# Designing a minibinder against an epimerase/aldolase-family protein

A phenylalanine stands on one of the target's helices, offering its aromatic ring beside a short β-strand. The target comes from Pseudomonadota and belongs to the family of ribulose-5-phosphate 4-epimerase and related epimerases and aldolases; this sequence may be a single domain. All structures and binding effects here are computational predictions, with no experimental measurement behind them.

Target sequence: MTENQLREQVCELAKSMFDRGLTGGSSGNISARTEDGGLLVSPTGSCFGALDPANLSRFDVAGQQIDGHKPTKEMNLHQAFYDTRSTAGAVVQL

Starting binder, 85 residues: GPVFLSDANRERLYGKVFLVFDRKTRFLYVPVSQPELSVEERIRRTRKLFKRLGLEITSIELEYGPDGVLYFVVVATNTEPFELN

Predicted starting complex, target first:
């Protein structure tokens, strides 16, 4: 899976949850592990119904942001899940 | 090293729901930080959540994660998207 395909899938999952009424306004946040061991993270203040694949916060394997907007304020909780679960591929906070 | 869920981080989980998608187990659901709720009520809320996600649960178990937090480990089926597989 390419990174662009992953960006699209992250946004599609978020939209699906928004459409099902599981989030509203700017509530909720999502992240996914990239193939190179980095992360894609939803931006602070973003809406699951309107995520833009280009604006996702992108972190490299060293934990440095290399692209996108400012990440969710909950980034440290997402990081903790990935740090304790080597097989975790995505984290959603509703 | 990384900060595991300390007491302060556990407090930040209160009232929140996390879905952690594991490639080897289809999903984990975190029925986090409402210790006042019975196990039965937490199960009911988990089933309601998965029904709203359009997921058919095939198994649900309680398990402590490596962070010391109690999780529901849920196996379910869905036709899409990638994180629900």

That phenylalanine is target F81, and the starting binder covers it with F18 and V20. Binder residues 17, 19 and 21 form backbone hydrogen bonds with the target's G89–L94 stretch, while binder R12 and K16 form salt bridges with target E74. Each design modifies the best one so far, the incumbent, and is compared with it.

## R12M/F18I/L19V

The predicted change in binding for R12M/F18I/L19V is a large decrease. In the incumbent, R12 pairs with target E74, F18 rests against target L77, F81 and Q93, and the L19 backbone bonds to target V92. Methionine cannot form a salt bridge, and isoleucine offers less surface than phenylalanine. Either could matter, but the variant has no reliable modelled pose to inspect.

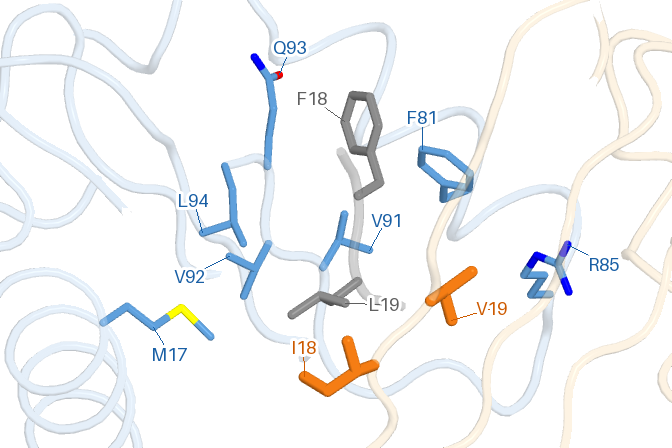
F18I and L19V laid onto the earlier pose near target F81, V91 and V92, with old side chains gray, new ones orange and target residues blue. Each close-up shows one of several predicted models, with close polar atoms joined by dashes; the text follows the consensus of the predictions, so the two can differ.

## F4Y/L84E

F4Y/L84E is expected to lower affinity. Binder F4, in a loop, only grazes target T84, whereas binder L84 lies against target L13. The variant cannot be placed with confidence, but putting a charged glutamate against leucine is a plausible cost.

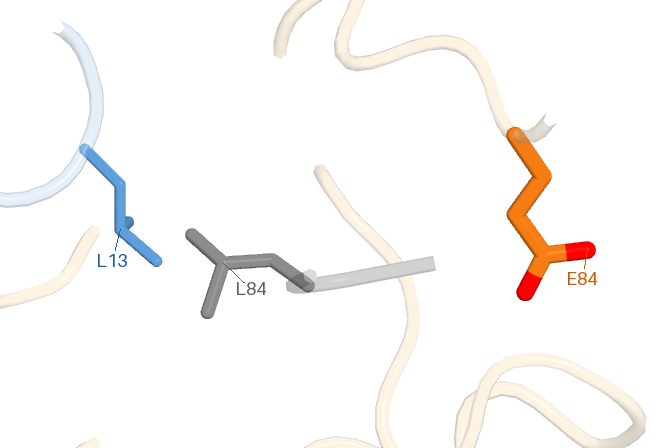
L84E laid onto the earlier pose beside target L13.

## F18L/D67P/L84F

With F18L/D67P/L84F present, the binder's predicted hold loosens sharply. The side chain over target F81 shrinks, the one against target L13 grows, and a loop residue with no steady contact becomes proline. Both contact positions stay hydrophobic, so shape may matter, although the uncertain pose leaves the cause open.

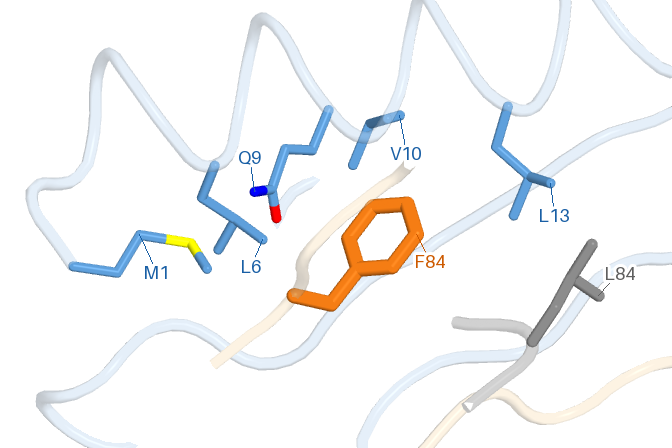
L84F laid onto the earlier pose near target Q9, V10 and L13.

## K16M/G65K/E83D

Next to the incumbent, K16M/G65K/E83D is predicted to bind far worse. Methionine removes the charge that binder K16 offers target E74. Binder G65 has no steady contact and E83 merely brushes target Q9, though replacing glycine could also strain the fold. No dependable pose emerges to separate these possibilities.

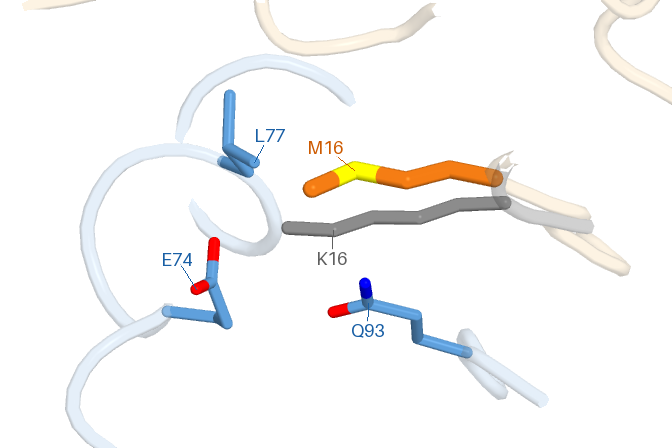
K16M with target E74, L77 and Q93.

## L19F/L28Y/F82I

The modelled effect of L19F/L28Y/F82I is a much looser hold. In the incumbent, L19 pairs with target V92 through its backbone, L28 has no steady contact, and F82 skims target Q9. Larger rings on the binder's strands might disturb its packing, but without a trustworthy pose the contacts offer no explanation.

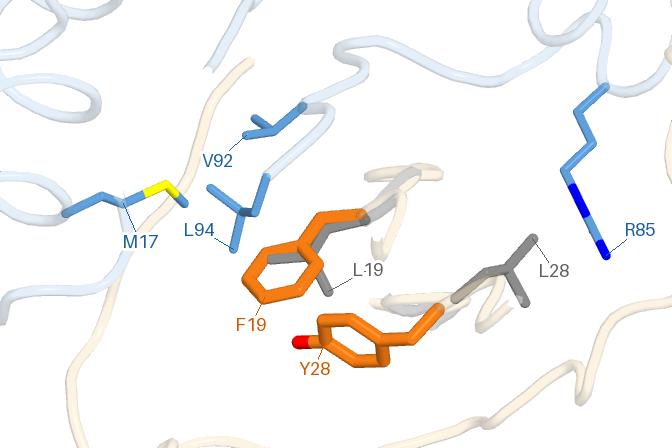
L19F and L28Y with target M17, R85, V92 and L94.

## F4L/Y14R

As a result of F4L/Y14R, predicted affinity increases. Where F4 only grazed target T84, L4 settles against target A80 and F81, and binder F18 gains contact with target V91. Position 14 has no steady contact in either form. Leucine plausibly fits this hydrophobic helix face better, though the two substitutions are not separated. Both carry forward in the new incumbent.

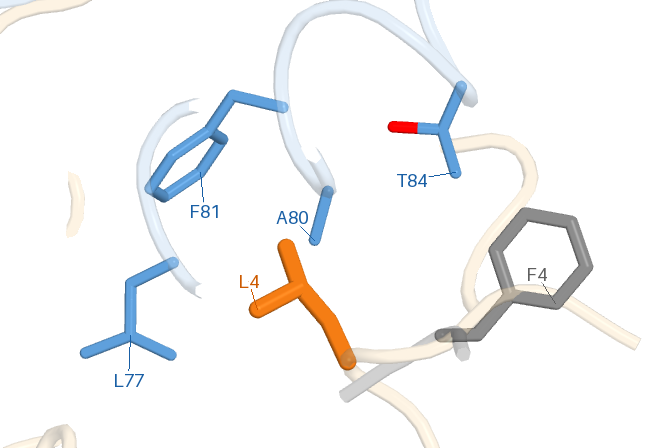
F4L with target L77, A80, F81 and T84.

## L28V

The computed change in binding for L28V is a decrease. In this incumbent, L28 reaches from the second strand to lie against target R85; valine hardly reaches it. Arginine's aliphatic stem is useful packing surface, so the shorter side chain probably explains the loss, despite a new contact between binder L13 and target L77.

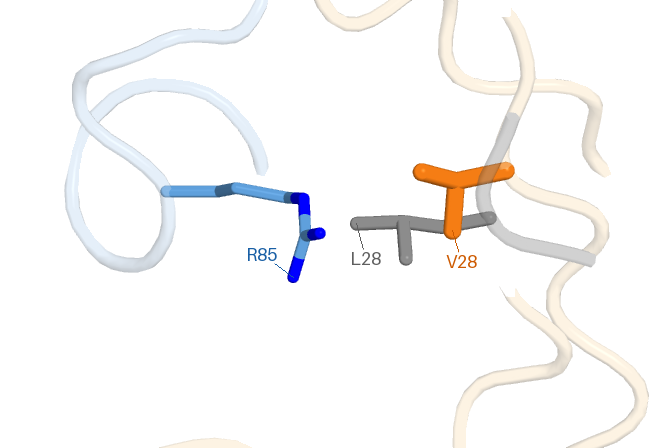
L28V beside target R85.

## L4S/N85Q

L4S/N85Q is expected to lower affinity greatly. Small, polar serine gives up the contacts of L4 with target A80 and F81, while binder F18 loses target V91 and binder V17 stops packing against target L94. The binder's last residue goes from several glancing contacts to just brushing target M1. Lost hydrophobic packing seems the likelier cause, but N85Q may contribute.

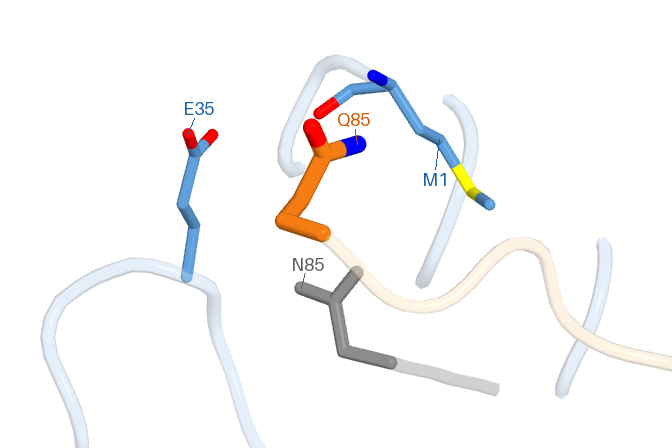
N85Q near target M1 and E35, with the old binder laid onto the new pose.

## R23L/R52T/N85Y

Once R23L/R52T/N85Y is introduced, the modelled hold loosens greatly. Binder R52, on the second helix, hydrogen-bonds with target R20 and G21 and leans on target L22; threonine is probably too short to do all this. Binder R23 and N85 touch the target only lightly. The variant's pose is unresolved, so the blame cannot be assigned.

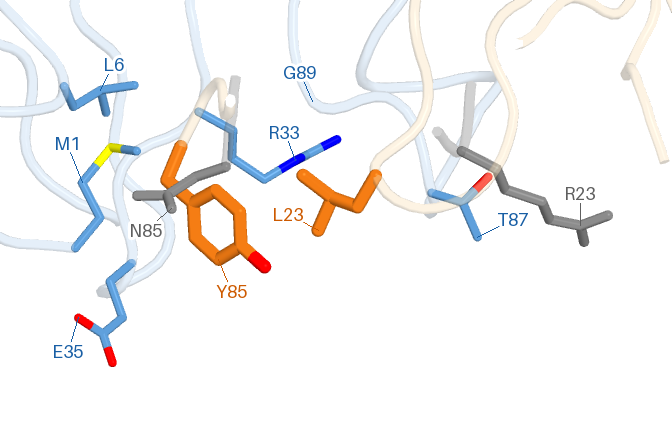
N85Y and R23L with target M1, R33, E35 and T87.

## F27D

Compared with the incumbent, F27D is predicted to bind far better. Neither side chain at this second-strand position makes steady target contact. Elsewhere, binder K24 gains packing on target T87 and binder Y29 on target R85, while binder V17 and F21 lose packing and binder R23 approaches the like-charged target R33. These mixed changes do not explain the gain, which may act through the binder's own conformation. F27D carries forward.

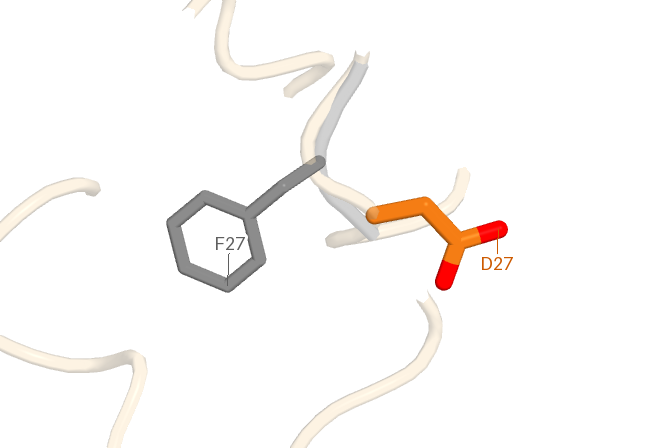
F27D, with no target residue close enough to be drawn.

## L49V/Y71Q/F82K

The predicted effect of L49V/Y71Q/F82K is a looser hold. Binder Y71 now covers target F81, and binder F82 covers target L13 and M17; their polar replacements keep none of these contacts. L49V trims an already marginal contact. A new salt bridge from binder E63 to target R85 and packing of binder F72 on target F81 apparently fail to compensate.

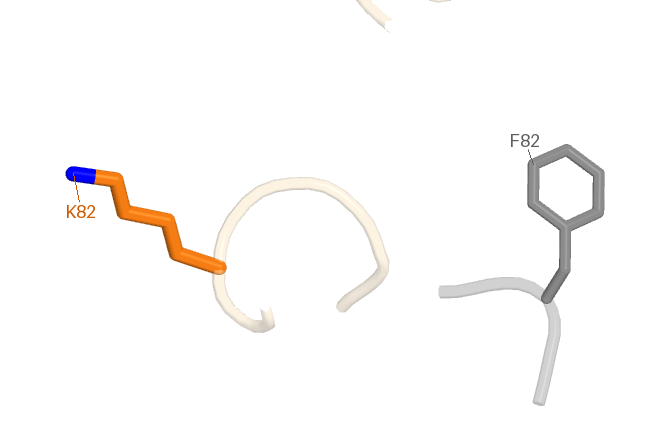
F82K, with the old binder laid onto the new pose and no target residue close enough to be drawn.

## V3K/P81K/N85S

With V3K/P81K/N85S, computed affinity rises. Binder position 3 trades packing on target T84 for a salt bridge with target D83. Binder K81 lies against target L13, which proline only grazed, but brings positive charge near target R20. S85 remains peripheral. The salt bridge is an appealing explanation, though it is not isolated. All three substitutions enter the incumbent.

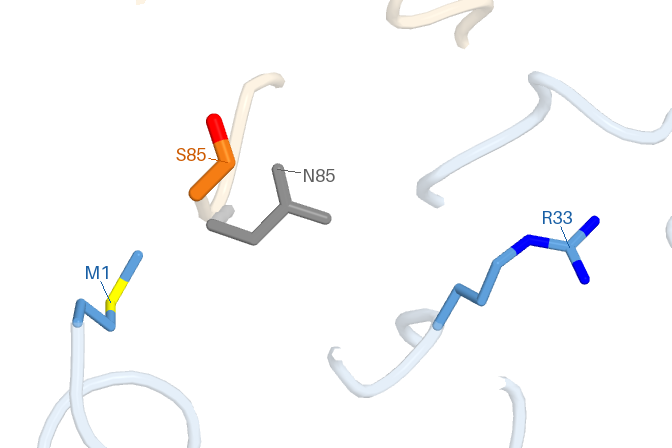
N85S near target M1 and R33.

## N9V/R12V/F82L

For N9V/R12V/F82L, the predicted change is a steep decrease in binding. On the binder's first helix, N9 contacts target N76 and L77, and R12 pairs with target E74. Valine at 12 removes that charge, and leucine at 82 offers target L13 and M17 less surface. With no credible pose, these remain candidate causes.

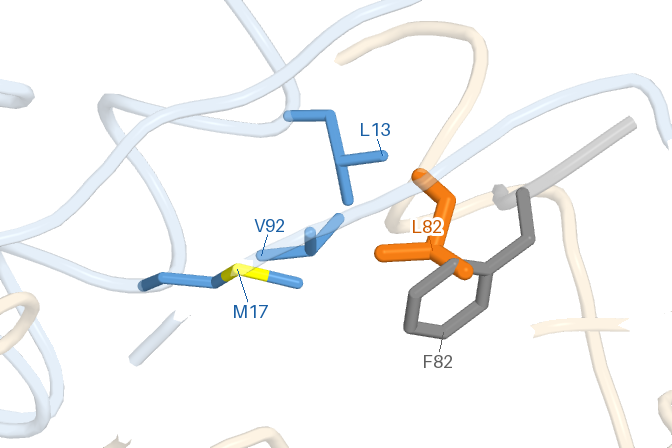
F82L laid onto the earlier pose near target L13, M17 and V92.

## N9D

N9D alone is expected to reduce affinity greatly. Aspartate hydrogen-bonds to target N76 but loses the packing that asparagine makes there and on target L77. Farther away, binder R23 and R52 lose hydrogen bonds to target R33 and R20, respectively. A charge beside this hydrophobic patch may be costly enough to shift the interface, so a new hydrogen bond need not mean a better design.

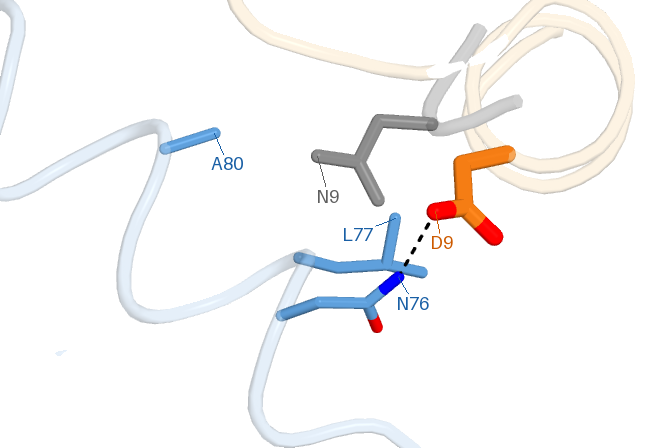
N9D with target N76, L77 and A80.

## K81P

With K81P, the predicted hold stays about the same. Restoring proline weakens the contact with target L13 but removes the like charge near target R20, and binder L84 regains target V10. These effects may cancel, and they suggest that P81K contributed little to the earlier gain. The incumbent keeps K81.

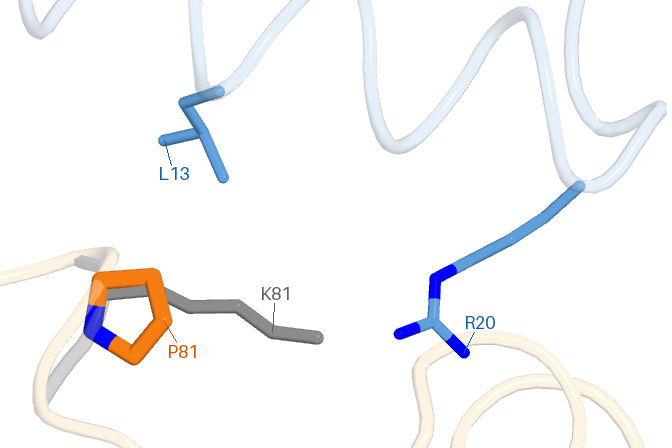
K81P with target L13 and R20.

## D22N/R52K/L53E

Relative to the incumbent, D22N/R52K/L53E binds far worse in the model. Binder D22 hydrogen-bonds to target T87, R52 engages target R20, G21 and L22, and L53 nestles against target M17 and L22. Glutamate at that nonpolar spot is the most drastic change chemically, but no reliable pose is available to confirm its role.

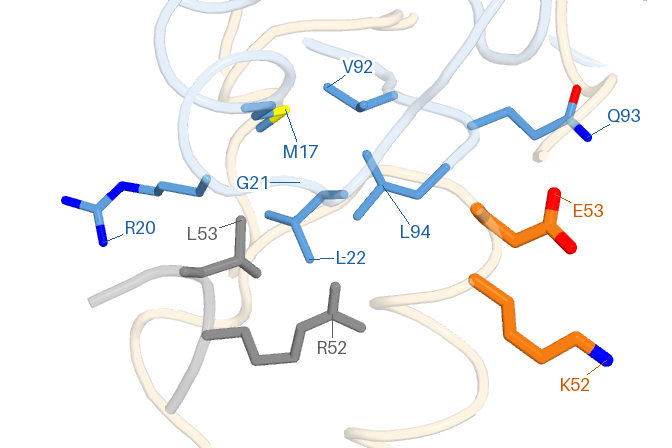
L53E and R52K laid onto the earlier pose near target M17, R20, G21 and L22.

## K3Y/D7K/S85N

The expected effect of K3Y/D7K/S85N is a much looser hold. Tyrosine loses the salt bridge to target D83 and finds no steady contact instead. Binder position 7 has none before or after, while N85 gains packing on target E35. Binder R23 and R52 again lose hydrogen bonds. The result fits a useful role for K3 without proving it.

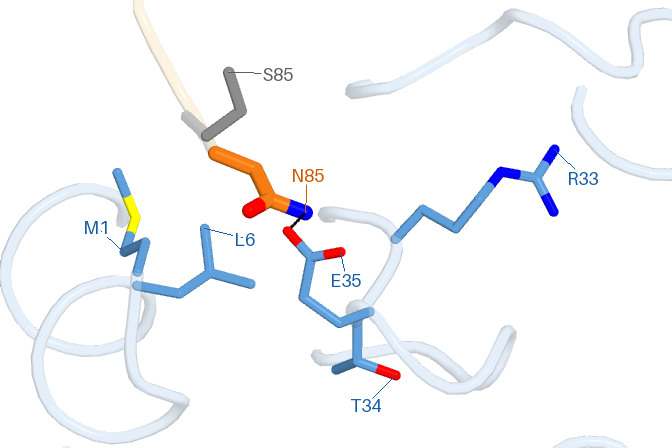
S85N with target M1, R33 and E35.

## The final design

The best design carries V3K/F4L/Y14R/F27D/P81K/N85S. It is predicted to bind far better than the starting binder, with a confidently modelled interface.

Final sequence: GPKLLSDANRERLRGKVFLVFDRKTRDLYVPVSQPELSVEERIRRTRKLFKRLGLEITSIELEYGPDGVLYFVVVATNTEKFELS

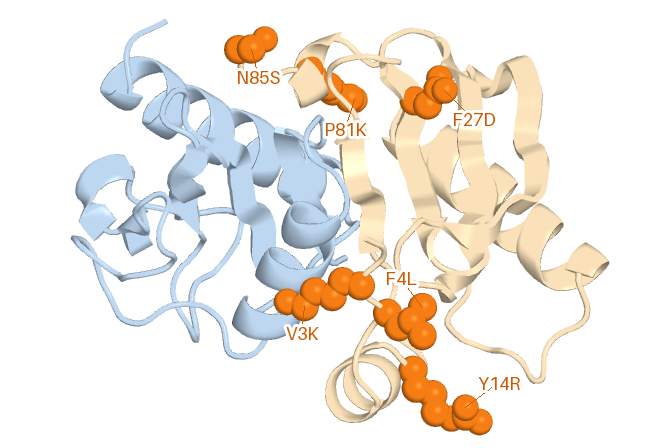
The final complex, with the target pale blue, the binder pale orange and side chains that differ from the start as orange spheres.

## What this target wants

The predictions favor a binder strand that pairs with target G89–L94, with hydrophobic side chains such as F18, V20 and Y71 around target F81. The patch formed by target L13, M17 and L22 takes nonpolar partners at binder positions 53, 82 and 84. At the edges, the favored design offers R12 and K16 to target E74, K3 to target D83, D22 to target T87, and R52 to the target's R20–L22 segment. Most of these preferences rest on modelled contacts and grouped substitutions.

Single substitutions give firmer guidance: the predictions favor neutral asparagine over aspartate at binder position 9, leucine over valine at 28, and aspartate over phenylalanine at 27, while 81 tolerates lysine or proline. Leucine at 4 accompanies a predicted gain, although it is not a steady contact in the final model. The predictions argue against putting charges on the hydrophobic patches, shrinking the side chains that cover them, or removing the partners of target E74 and D83.